The target is the DUF4031 domain-containing protein from Micrococcales, and the binder is a nanobody.

Target sequence, numbered in order from 1: MTVYVDNAYIPAKVRSGSFVHDSRWCHMTADSTEELITFAVGLGLQPKYIQHRGTWKEHFDVTESKRRLAVTKGAVEVSYRDHVMAMAQRRTTDSGTKDKKSVEPQTPQ
Starting nanobody sequence, numbered the same way: DVQLVESGGGVVQPGGSLRLSCVASGYTSSINIMGWYRQAPGKEREKVAHISSSGYTGYADSAKGRFTISRDESKNTVYLQMNSLRPEDTAAYYCRARNLFRGDGYWGQGTLVTVSS

Folding the sequences together gives this model.
Amino acid sequence: MTVYVDNAYIPAKVRSGSFVHDSRWCHMTADSTEELITFAVGLGLQPKYIQHRGTWKEHFDVTESKRRLAVTKGAVEVSYRDHVMAMAQRRTTDSGTKDKKSVEPQTPQ
Amino acid sequence: DVQLVESGGGVVQPGGSLRLSCVASGYTSSINIMGWYRQAPGKEREKVAHISSSGYTGYADSAKGRFTISRDESKNTVYLQMNSLRPEDTAAYYCRARNLFRGDGYWGQGTLVTVSS
Repeated sequence: MTVYVDNAYIPAKVRSGSFVHDSRWCHMTADSTEELITFAVGLGLQPKYIQHRGTWKEHFDVTESKRRLAVTKGAVEVSYRDHVMAMAQRRTTDSGTKDKKSVEPQTPQ
Repeated sequence: DVQLVESGGGVVQPGGSLRLSCVASGYTSSINIMGWYRQAPGKEREKVAHISSSGYTGYADSAKGRFTISRDESKNTVYLQMNSLRPEDTAAYYCRARNLFRGDGYWGQGTLVTVSS
């Protein structure tokens, strides 16, 4: 079970009451939809803000502060490039079997 | 197919240091995350540290401040520098390499670390 956050830092403006603030946004994904939503709720995000649910592009957009909180809660930091490439590979692997198993060593052989 | 070969384990006294190495070979271009896990007899395997291909690192609480993970990109090699070793660090240490969104990944055969007087 793993949650990932990238370093996209995409600029955007965010309203806070009558003020507009500059913000930077990153992407948060997980190995499954259930893991992603559960983790996002733990950060205080509402499930309805999930993007592209059920598709290979499934993610939450997170502010810098939510990104930092995610990392303290165990999210794995990755580069934006690696994140996008891995998501694209999820699309192409839907039609084929993917190796979900690891060769996990037994306790000392 | 990726092969991982660990080295650097051994017997050391409490307070001592060891440096573990993990050399990756094969189709490593798709590997995004490498890390170290350990398993003591009768215990569950636990993460020790990880490093992403872009250099982001993370540590288990038991490792913070004592262990350092690092990477030599030119040699497809990941290191775990272990300082201030304690008897409770005694375990088999395993290297792991994986892609994002794949929970399984590849494992090395392990290297034994024994901390005792």

Both the structures and the outcomes below are computed, not measured, so read every statement about binding as a prediction.

## Trial 1: S54N + F101E

Problem: The starting nanobody is the first parent sequence. One mutation swaps a small polar serine for the larger asparagine in CDR2, and the other swaps an aromatic phenylalanine for a negatively charged glutamate in CDR3. What happens to predicted binding?

Solution: This variant is much less likely to bind, by the model, so the parent sequence stays. In the parent, the binder's F101 lies against the target's Y4, T29, A30, A86, M87 and R90, and its backbone hydrogen-bonds to Y4 and D31. S54 makes only light contact with V78 and S79. With both mutations, the model no longer finds a clear placement for the binder. A likely reason is that a charged glutamate is poorly suited to a largely greasy patch, though S54N changes at the same time.

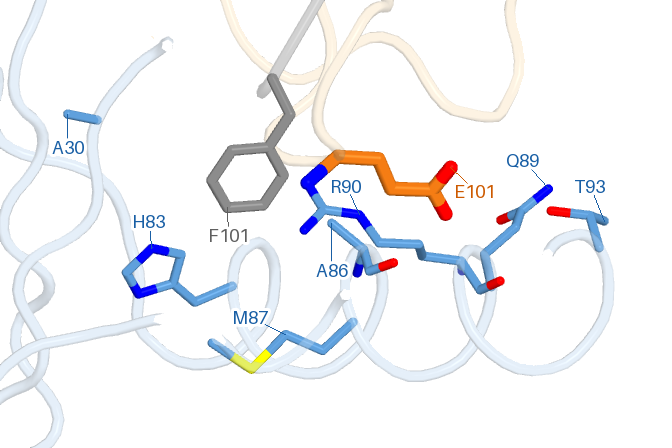
Close-up of F101E with target residues A30, H83, A86, M87, Q89, R90 and T93; the old side chain is gray, the new one orange and the target blue. In every panel, a dashed line is a polar contact in that particular model; the text goes by what most predictions agree on, which may be fewer bonds.

## Trial 2: R98K + L100M

Problem: Both mutations are in CDR3 and both are conservative. R98K keeps a positive charge, and L100M trades one greasy side chain for a longer, more flexible one. Does so gentle a pair matter?

Solution: It does: the model rates this variant more likely to bind, and it becomes the parent sequence. The binder's R98 hydrogen-bonds to the target's Y4, whereas K98 forms a salt bridge with D31. L100 already touches Y4, V78, H83 and A86, and M100 keeps all four while adding D82. The whole pose also shifts. The new pairing of opposite charges may help, but the two mutations arrive together and neither can claim the gain.

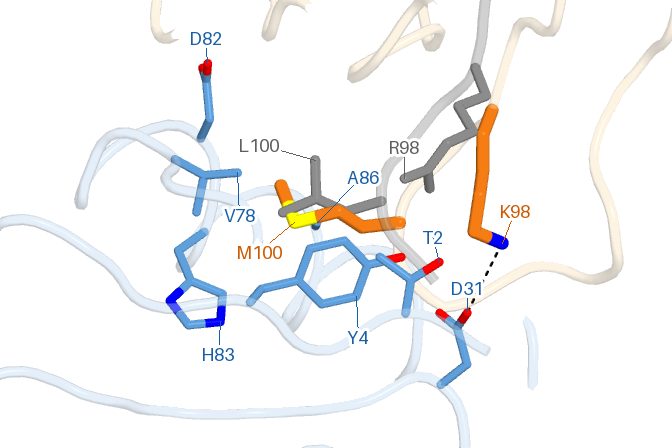
Close-up of R98K and L100M with target residues T2, Y4, D31, V78, D82, H83 and A86.

## Trial 3: S52A + Y56V

Problem: Two CDR2 residues become simpler. S52A removes a hydroxyl, and Y56V replaces a large aromatic ring that carries a hydroxyl with a compact greasy side chain. Is the polar chemistry missed?

Solution: Apparently not, since this variant is predicted more likely to bind and is carried forward as the parent sequence. The binder's Y56 hydrogen-bonds to the target's N7 and rests on E77 and V78. V56 gives up that bond but lies against E77, V78 and S79. A52 touches its neighbors only lightly, as S52 does. Elsewhere, H50 gains packing on E77 and a hydrogen bond to its backbone, and the backbone of S54 bonds to D82. In exchange, I33 loses Y4, S53 loses its bond to D82 and M100 loses D82. The smaller side chains may let CDR2 settle more closely, an inference about the pair rather than either mutation alone.

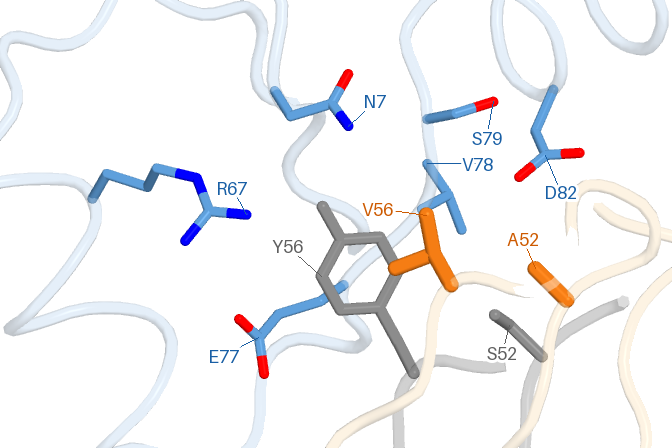
Close-up of S52A and Y56V with target residues N7, R67, E77, V78, S79 and D82.

## Trial 4: S54A + T57N + F101Y

Problem: CDR2 loses a hydroxyl at position 54 and takes a bulkier polar residue at 57. In CDR3, F101Y adds a hydroxyl to an aromatic ring. How do the three add up?

Solution: By the model, binding becomes much less likely, and the parent sequence is kept. The CDR3 contacts look good: Y101 holds every surface F101 touches, keeps the backbone bond to D31 and adds hydrogen bonds to the target's T29 and H83. The visible loss is at position 54. There the parent's serine hydrogen-bonds to S79 and D82, with a further backbone bond to D82, while A54 has only faint contact with both. Position 57 lightly touches E77 either way. Alanine cannot make a side-chain hydrogen bond, which is the most visible explanation, but T57N is not ruled out.

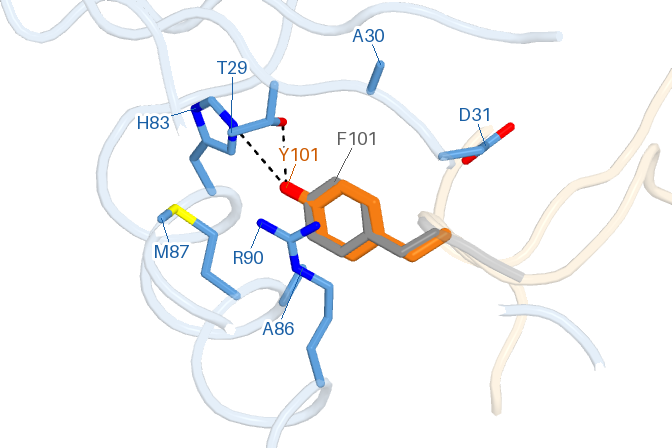
Close-up of F101Y with target residues T29, A30, D31, H83, A86, M87 and R90.

## Trial 5: T57H + G58Y + M100V

Problem: Two neighbors in CDR2 become much larger, with histidine at 57 and tyrosine at 58. In CDR3, methionine 100 shrinks to valine. Can the interface absorb all three?

Solution: The model says no: this variant is much less likely to bind, and the parent sequence is unchanged. In the parent, T57 and G58 only brush the target's E77, while M100 lies against Y4, V78 and A86. The mutated binder has no clear modelled placement, so there are no new contacts to compare. Extra bulk at 57 and 58 may crowd the CDR2 edge, but the shorter side chain at 100 is an equally open suspect.

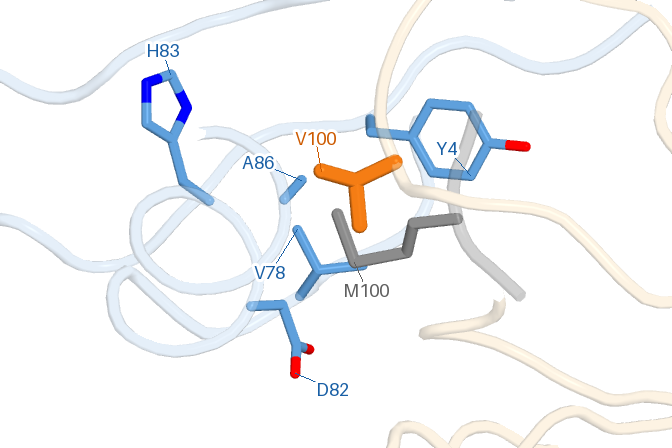
Close-up of M100V with target residues Y4, V78, D82, H83 and A86.

## Trial 6: N99R + F101Y + G103S

Problem: All three mutations fall in CDR3. N99R introduces a positive charge, F101Y adds a hydroxyl to the aromatic ring, and G103S gives a bare glycine a small polar side chain. Which way does the prediction move?

Solution: Upward: the variant is more likely to bind, by the model, and becomes the parent sequence. Y101 keeps all the surfaces F101 covers, namely Y4, T29, A30, A86, M87 and R90, along with the backbone bond to D31. It also gains a hydrogen bond to the target's T29. The other two positions contribute little direct contact: R99 lightly touches Y4 where N99 touches Q89, and S103 loses a faint contact with D31. Tyrosine's added polar group is a reasonable source of the gain, though the three mutations are not separated.

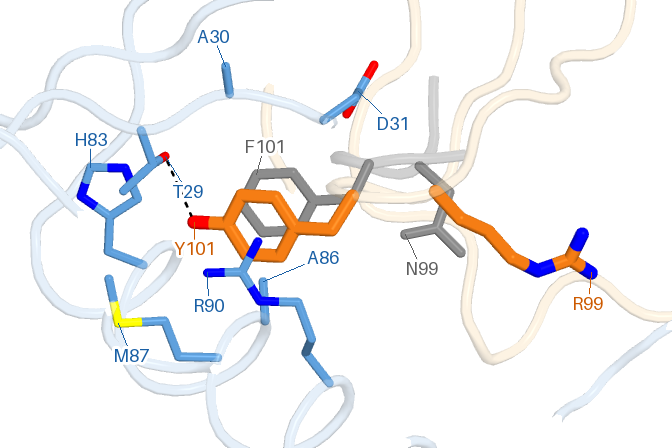
Close-up of N99R and F101Y with target residues T29, A30, D31, H83, A86, M87 and R90.

## Trial 7: A52F + Y101F

Problem: In CDR2, small alanine 52 becomes a large aromatic phenylalanine. In CDR3, tyrosine 101 returns to phenylalanine. Does more greasy surface pay off?

Solution: Much less likely to bind is the model's verdict, so the parent sequence stands. F52 does gain surface, reaching V76 as well as the target's V78. But F101 loses the hydrogen bond to T29 and the contact with A30, I33 lets go of V76, and H50 loses both its packing on E77 and its bond to that residue's backbone. New hydrogen bonds from N32 to Q89, K98 to Y4 and R99 to T93 do not compensate in the prediction. The bulk of F52 may be what disturbs its CDR2 neighbor H50, but Y101F is a second possible cause.

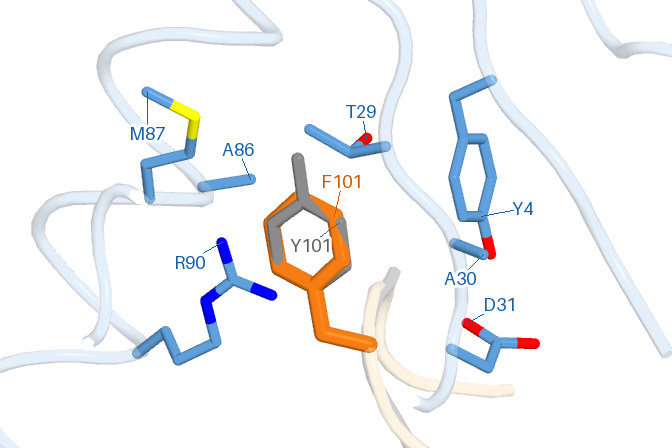
Close-up of Y101F with target residues Y4, T29, A30, D31, A86, M87 and R90.

## Trial 8: K98I + R99Y

Problem: Two adjacent positive charges in CDR3 disappear. Lysine 98 becomes greasy isoleucine, and arginine 99 becomes aromatic tyrosine. Are the charges needed?

Solution: The prediction suggests that at least one is, because this variant is much less likely to bind and the parent sequence remains. The binder's K98 rests on the target's T2 and forms a salt bridge with D31. I98 instead lies against Y4, and an uncharged side chain cannot make a salt bridge. R99 has only slight contact with Y4, and Y99 has no steady contact at all. S54 also loses its bond to S79, and A52 its contact with V78. The lost charge pairing is the clearest explanation, with R99Y as a possible partner in the damage.

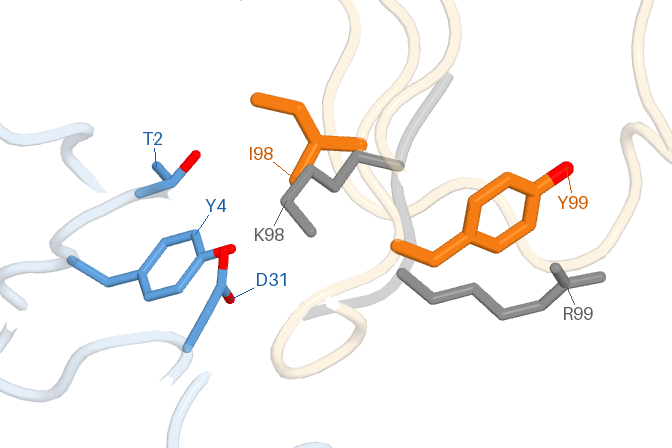
Close-up of K98I and R99Y with target residues T2, Y4 and D31.

## Trial 9: S54T + V56H + R96Q

Problem: CDR2 receives threonine at 54, which keeps a hydroxyl but adds a methyl group, and histidine at 56. In CDR3, R96Q removes a positive charge. Is a retained hydroxyl enough to hold position 54?

Solution: Not in this company: the variant is much less likely to bind, by the model, and is not carried forward. S54's hydrogen bonds to the target's S79 and D82 vanish, and T54 merely lies against V78. H56 keeps E77 but loses V78 and S79, while R96 gives up a faint contact with T2. The pose shifts, and H50 loses its contacts with E77. Histidine is more polar than valine and may suit the V78 side less well, but with three mutations and a moved binder, the cause stays unresolved.

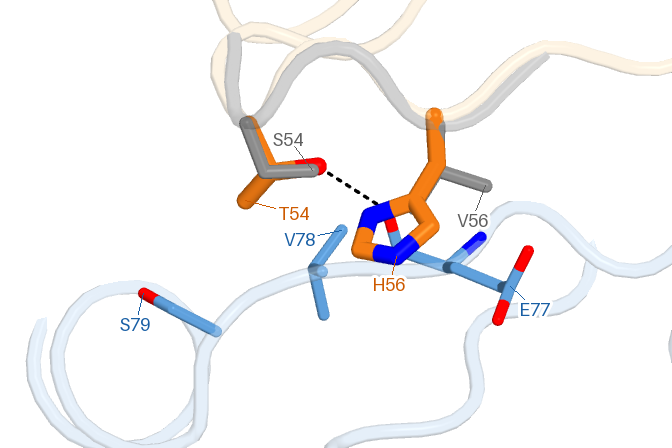
Close-up of S54T and V56H, with the old binder laid onto the new pose, and target residues E77, V78 and S79.

## Trial 10: S54T + Y101R

Problem: Threonine is again placed at CDR2 position 54, now alongside a long, positively charged arginine at CDR3 position 101. Can arginine find partners where tyrosine sits?

Solution: It finds some, yet the variant is much less likely to bind, by the model, and the parent sequence holds. R101 hydrogen-bonds to the backbone of the target's W56 and E58 and keeps its own backbone bond to D31. It loses A30, A86 and M87, as well as the bond to T29, and its charge sits close to the target's like-charged R90. T54 touches S79 but makes none of the hydrogen bonds S54 has. Repulsion between the two arginines is a plausible cost, but S54T may share the blame.

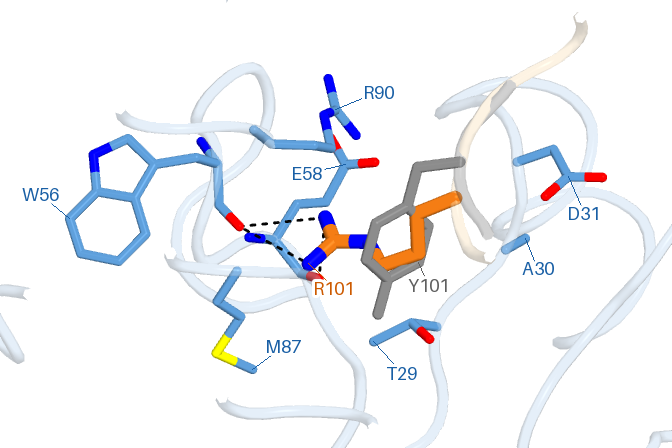
Close-up of Y101R with target residues T29, A30, D31, W56, E58, M87 and R90.

## Trial 11: S54A + Y101S

Problem: Both mutations cut side chains back. S54A removes a hydroxyl in CDR2, and Y101S keeps a hydroxyl in CDR3 but discards the aromatic ring. What does the ring contribute?

Solution: This variant is predicted much less likely to bind, and the parent sequence is retained. No clear placement survives in the model, so the new contacts cannot be read. What is at stake is plain from the parent: Y101 covers Y4, T29, A30, A86, M87 and R90, and S54 bonds to S79 and D82. Serine is too small to cover the surface that tyrosine does, a likely factor, though S54A is present too.

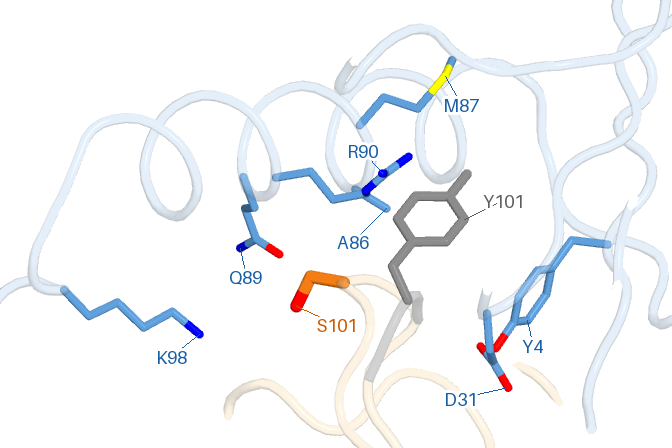
Close-up of Y101S with target residues Y4, D31, A86, M87, Q89, R90 and K98.

## Trial 12: I33V + Y101F

Problem: These are two of the mildest swaps possible. Isoleucine 33 in CDR1 loses one carbon, and tyrosine 101 in CDR3 loses its hydroxyl. Does the interface notice?

Solution: In the prediction it notices strongly, for the variant is much less likely to bind and the parent sequence stays. V33 still rests on the target's V76. F101 still covers all six residues that Y101 covers and keeps its backbone bond to D31. The one listed loss is the side-chain hydrogen bond to T29, which phenylalanine cannot make. That loss may matter, but it seems small beside so large a drop, and the contacts do not fully explain the result.

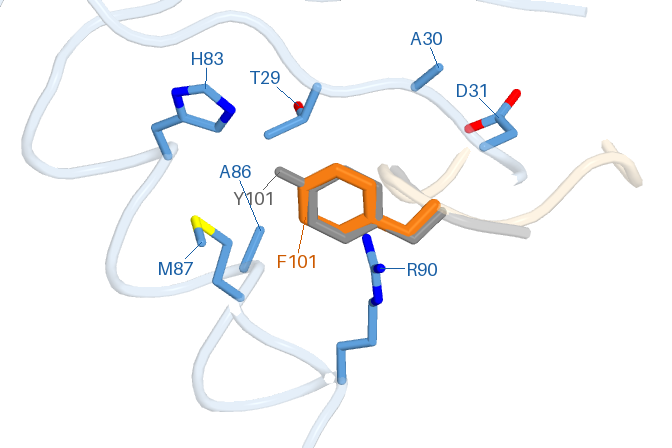
Close-up of Y101F with target residues T29, A30, D31, H83, A86, M87 and R90.

## Trial 13: A52V + Y101K

Problem: CDR2 position 52 grows modestly from alanine to valine, and CDR3 position 101 takes a flexible, positively charged lysine. Is lysine a workable stand-in for tyrosine?

Solution: The model does not favor it: binding is much less likely, and the parent sequence is kept. K101 still touches T29, A86 and M87 and gains a hydrogen bond to the backbone of the target's E58. It loses Y4, A30 and R90, loses the bond to T29, and brings a positive charge near R90. V52 holds the same V78 contact as A52. The pose shifts, and both I33 and H50 lose their listed contacts. Like charges at 101 and R90 may contribute, but A52V cannot be cleared.

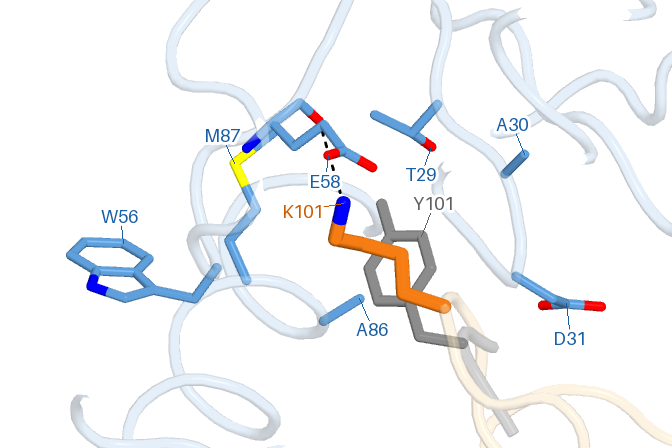
Close-up of Y101K with target residues T29, A30, D31, W56, E58, A86 and M87.

## Trial 14: R99T + R102H

Problem: Two CDR3 arginines are replaced, one by small, neutral threonine and one by histidine. Neither arginine is a major contact residue. Are they expendable?

Solution: The prediction says they are not, at least as a pair: the variant is much less likely to bind and the parent sequence remains. R99 loses only its slight contact with the target's Y4, and position 102 grazes D31 before and after. K47 even gains a hydrogen bond to the backbone of A75, and S53 one to D82. The listed contacts do not explain this result.

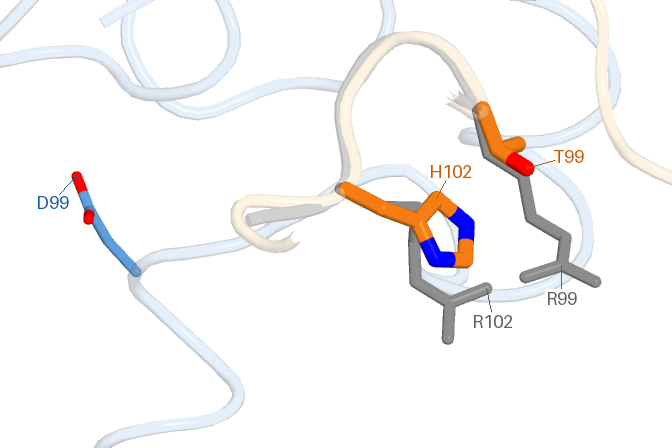
Close-up of R99T and R102H with target residue D99.

## Trial 15: H50Y + R102N

Problem: In CDR2, histidine 50 becomes a larger aromatic, tyrosine. In CDR3, arginine 102 becomes neutral asparagine. Can tyrosine do histidine's job?

Solution: On contacts alone it can, yet the variant is less likely to bind, by the model, and is set aside. Y50 still lies against the target's V76 and E77 and still hydrogen-bonds to the backbone of E77. N102 touches D31 as lightly as R102 does. The changes appear nearby: I33 loses V76 and A52 loses V78, while K98 gains a bond to Y4 and R99 rests on Q89. Tyrosine's extra size may disturb those small greasy contacts, but R102N is not excluded.

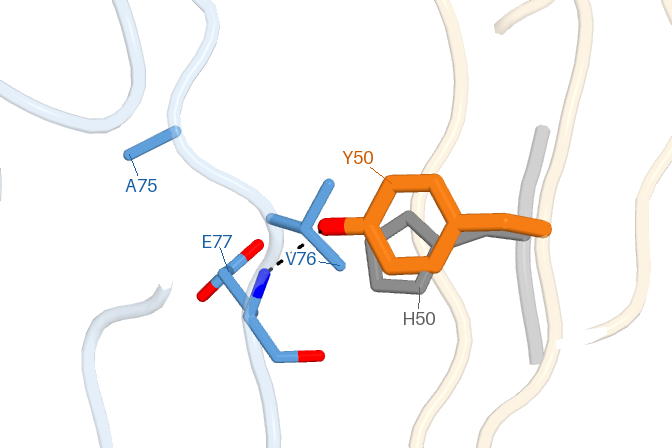
Close-up of H50Y with target residues A75, V76 and E77.

## Trial 16: S30G + A52T

Problem: CDR1 serine 30 loses its side chain, while CDR2 alanine 52 gains a hydroxyl and a methyl group. Does a new polar group in CDR2 help?

Solution: Predicted binding is about the same, so the parent sequence is not replaced. T52 keeps V78, adds packing on the target's D82 and hydrogen-bonds to it. Position 30 touches Q89 only slightly, whichever residue is there. Meanwhile I33 loses its contact with V76. Polar gain and greasy loss may roughly cancel, though that is only an inference from the contacts.

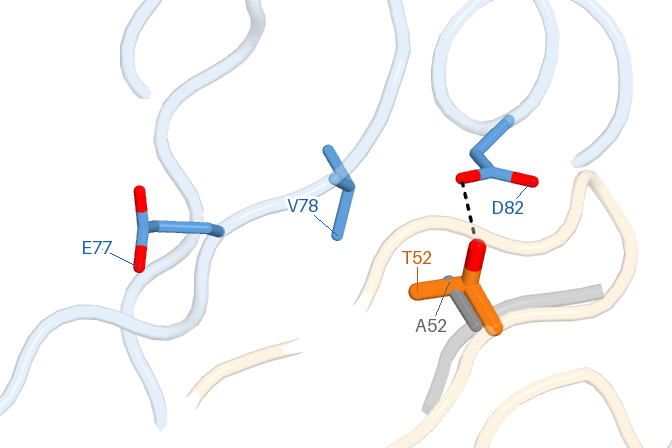
Close-up of A52T with target residues E77, V78 and D82.

## Trial 17: V56A + R96F

Problem: Valine 56 in CDR2 shrinks to alanine, and arginine 96 in CDR3 becomes a greasy aromatic, phenylalanine. Is valine already larger than it needs to be?

Solution: Nothing here suggests so: the variant is much less likely to bind, by the model, and the parent sequence stays. A56 reaches only E77, whereas V56 also covers the target's V78 and S79. H50 loses its contacts with E77, A52 loses V78, and F96 has no steady contact where R96 has a faint one with T2. New bonds from S53 to D82, K98 to Y4 and Y101 to H83 do not rescue the prediction. Alanine's smaller surface fits the losses at 56, but R96F may also be harmful.

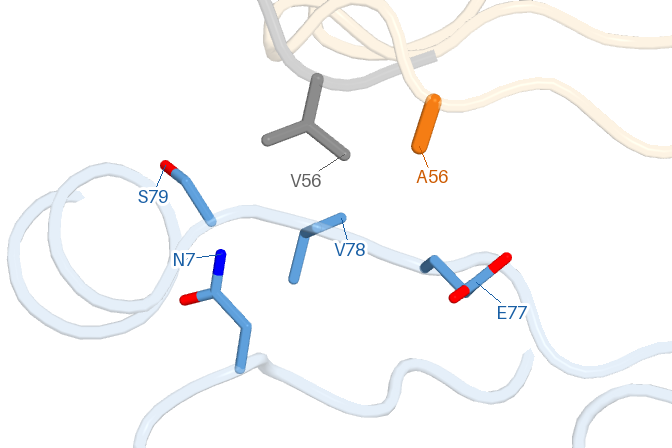
Close-up of V56A with target residues N7, E77, V78 and S79.

## Trial 18: S54D + R96E + Y101G

Problem: CDR2 position 54 and CDR3 position 96 both become acidic, and CDR3 position 101 is reduced to glycine. What is left to hold the binder in place?

Solution: Too little, on this prediction: the variant is much less likely to bind, and the parent sequence is kept. The model gives no clear placement, so no new contacts can be judged. Glycine has no side chain to replace the broad contact of Y101, which is a likely problem, but the two added negative charges are not tested separately.

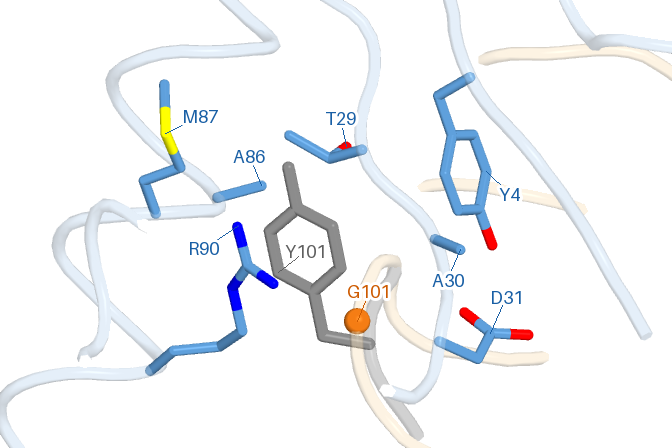
Close-up of Y101G with target residues Y4, T29, A30, D31, A86, M87 and R90.

## The final design and what this target wants

The best design is the variant from trial 6. It differs from the starting nanobody by S52A, Y56V, R98K, N99R, L100M, F101Y and G103S, and the model rates it much more likely to bind than the start.

Final nanobody sequence: DVQLVESGGGVVQPGGSLRLSCVASGYTSSINIMGWYRQAPGKEREKVAHIASSGVTGYADSAKGRFTISRDESKNTVYLQMNSLRPEDTAAYYCRAKRMYRSDGYWGQGTLVTVSS

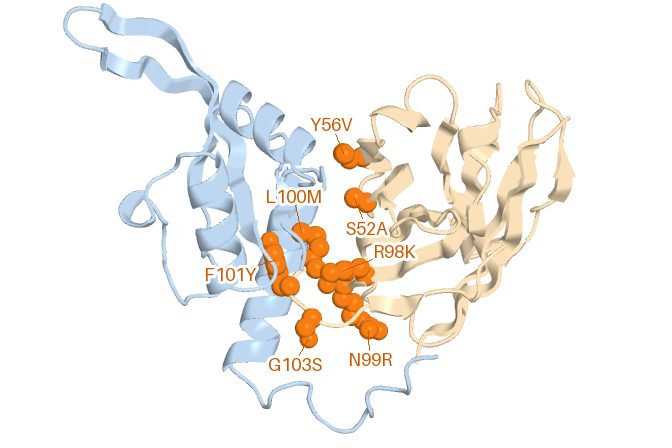
The whole final complex, with the target pale blue, the binder pale orange and the side chains that differ from the start shown as orange spheres.

The predictions favor a broad aromatic side chain at position 101, set against the target's Y4, T29, A30, A86, M87 and R90. Tyrosine looks best, since it can also bond to T29, but phenylalanine is never compared with it alone. Charged or very small residues there always accompany a large predicted loss.

At position 54, the predictions favor keeping serine, which bonds to the target's S79 and D82. Asparagine, alanine, threonine and aspartate all appear in much weaker variants, though always with other mutations. Position 56 seems to want a compact greasy residue such as valine against E77, V78 and S79, with alanine too small and histidine too polar. Position 52 seems to want something small: alanine serves well and threonine does about equally, while valine and phenylalanine appear only in losing pairs.

Lysine at 98 suits the acidic D31, and methionine at 100 suits the greasy surface of Y4, V78 and A86. Histidine at 50 and isoleucine at 33 are best left in place, the latter on thinner evidence. Caution also extends to arginines 96, 99 and 102, whose replacements all come with predicted losses that their slight contacts do not explain.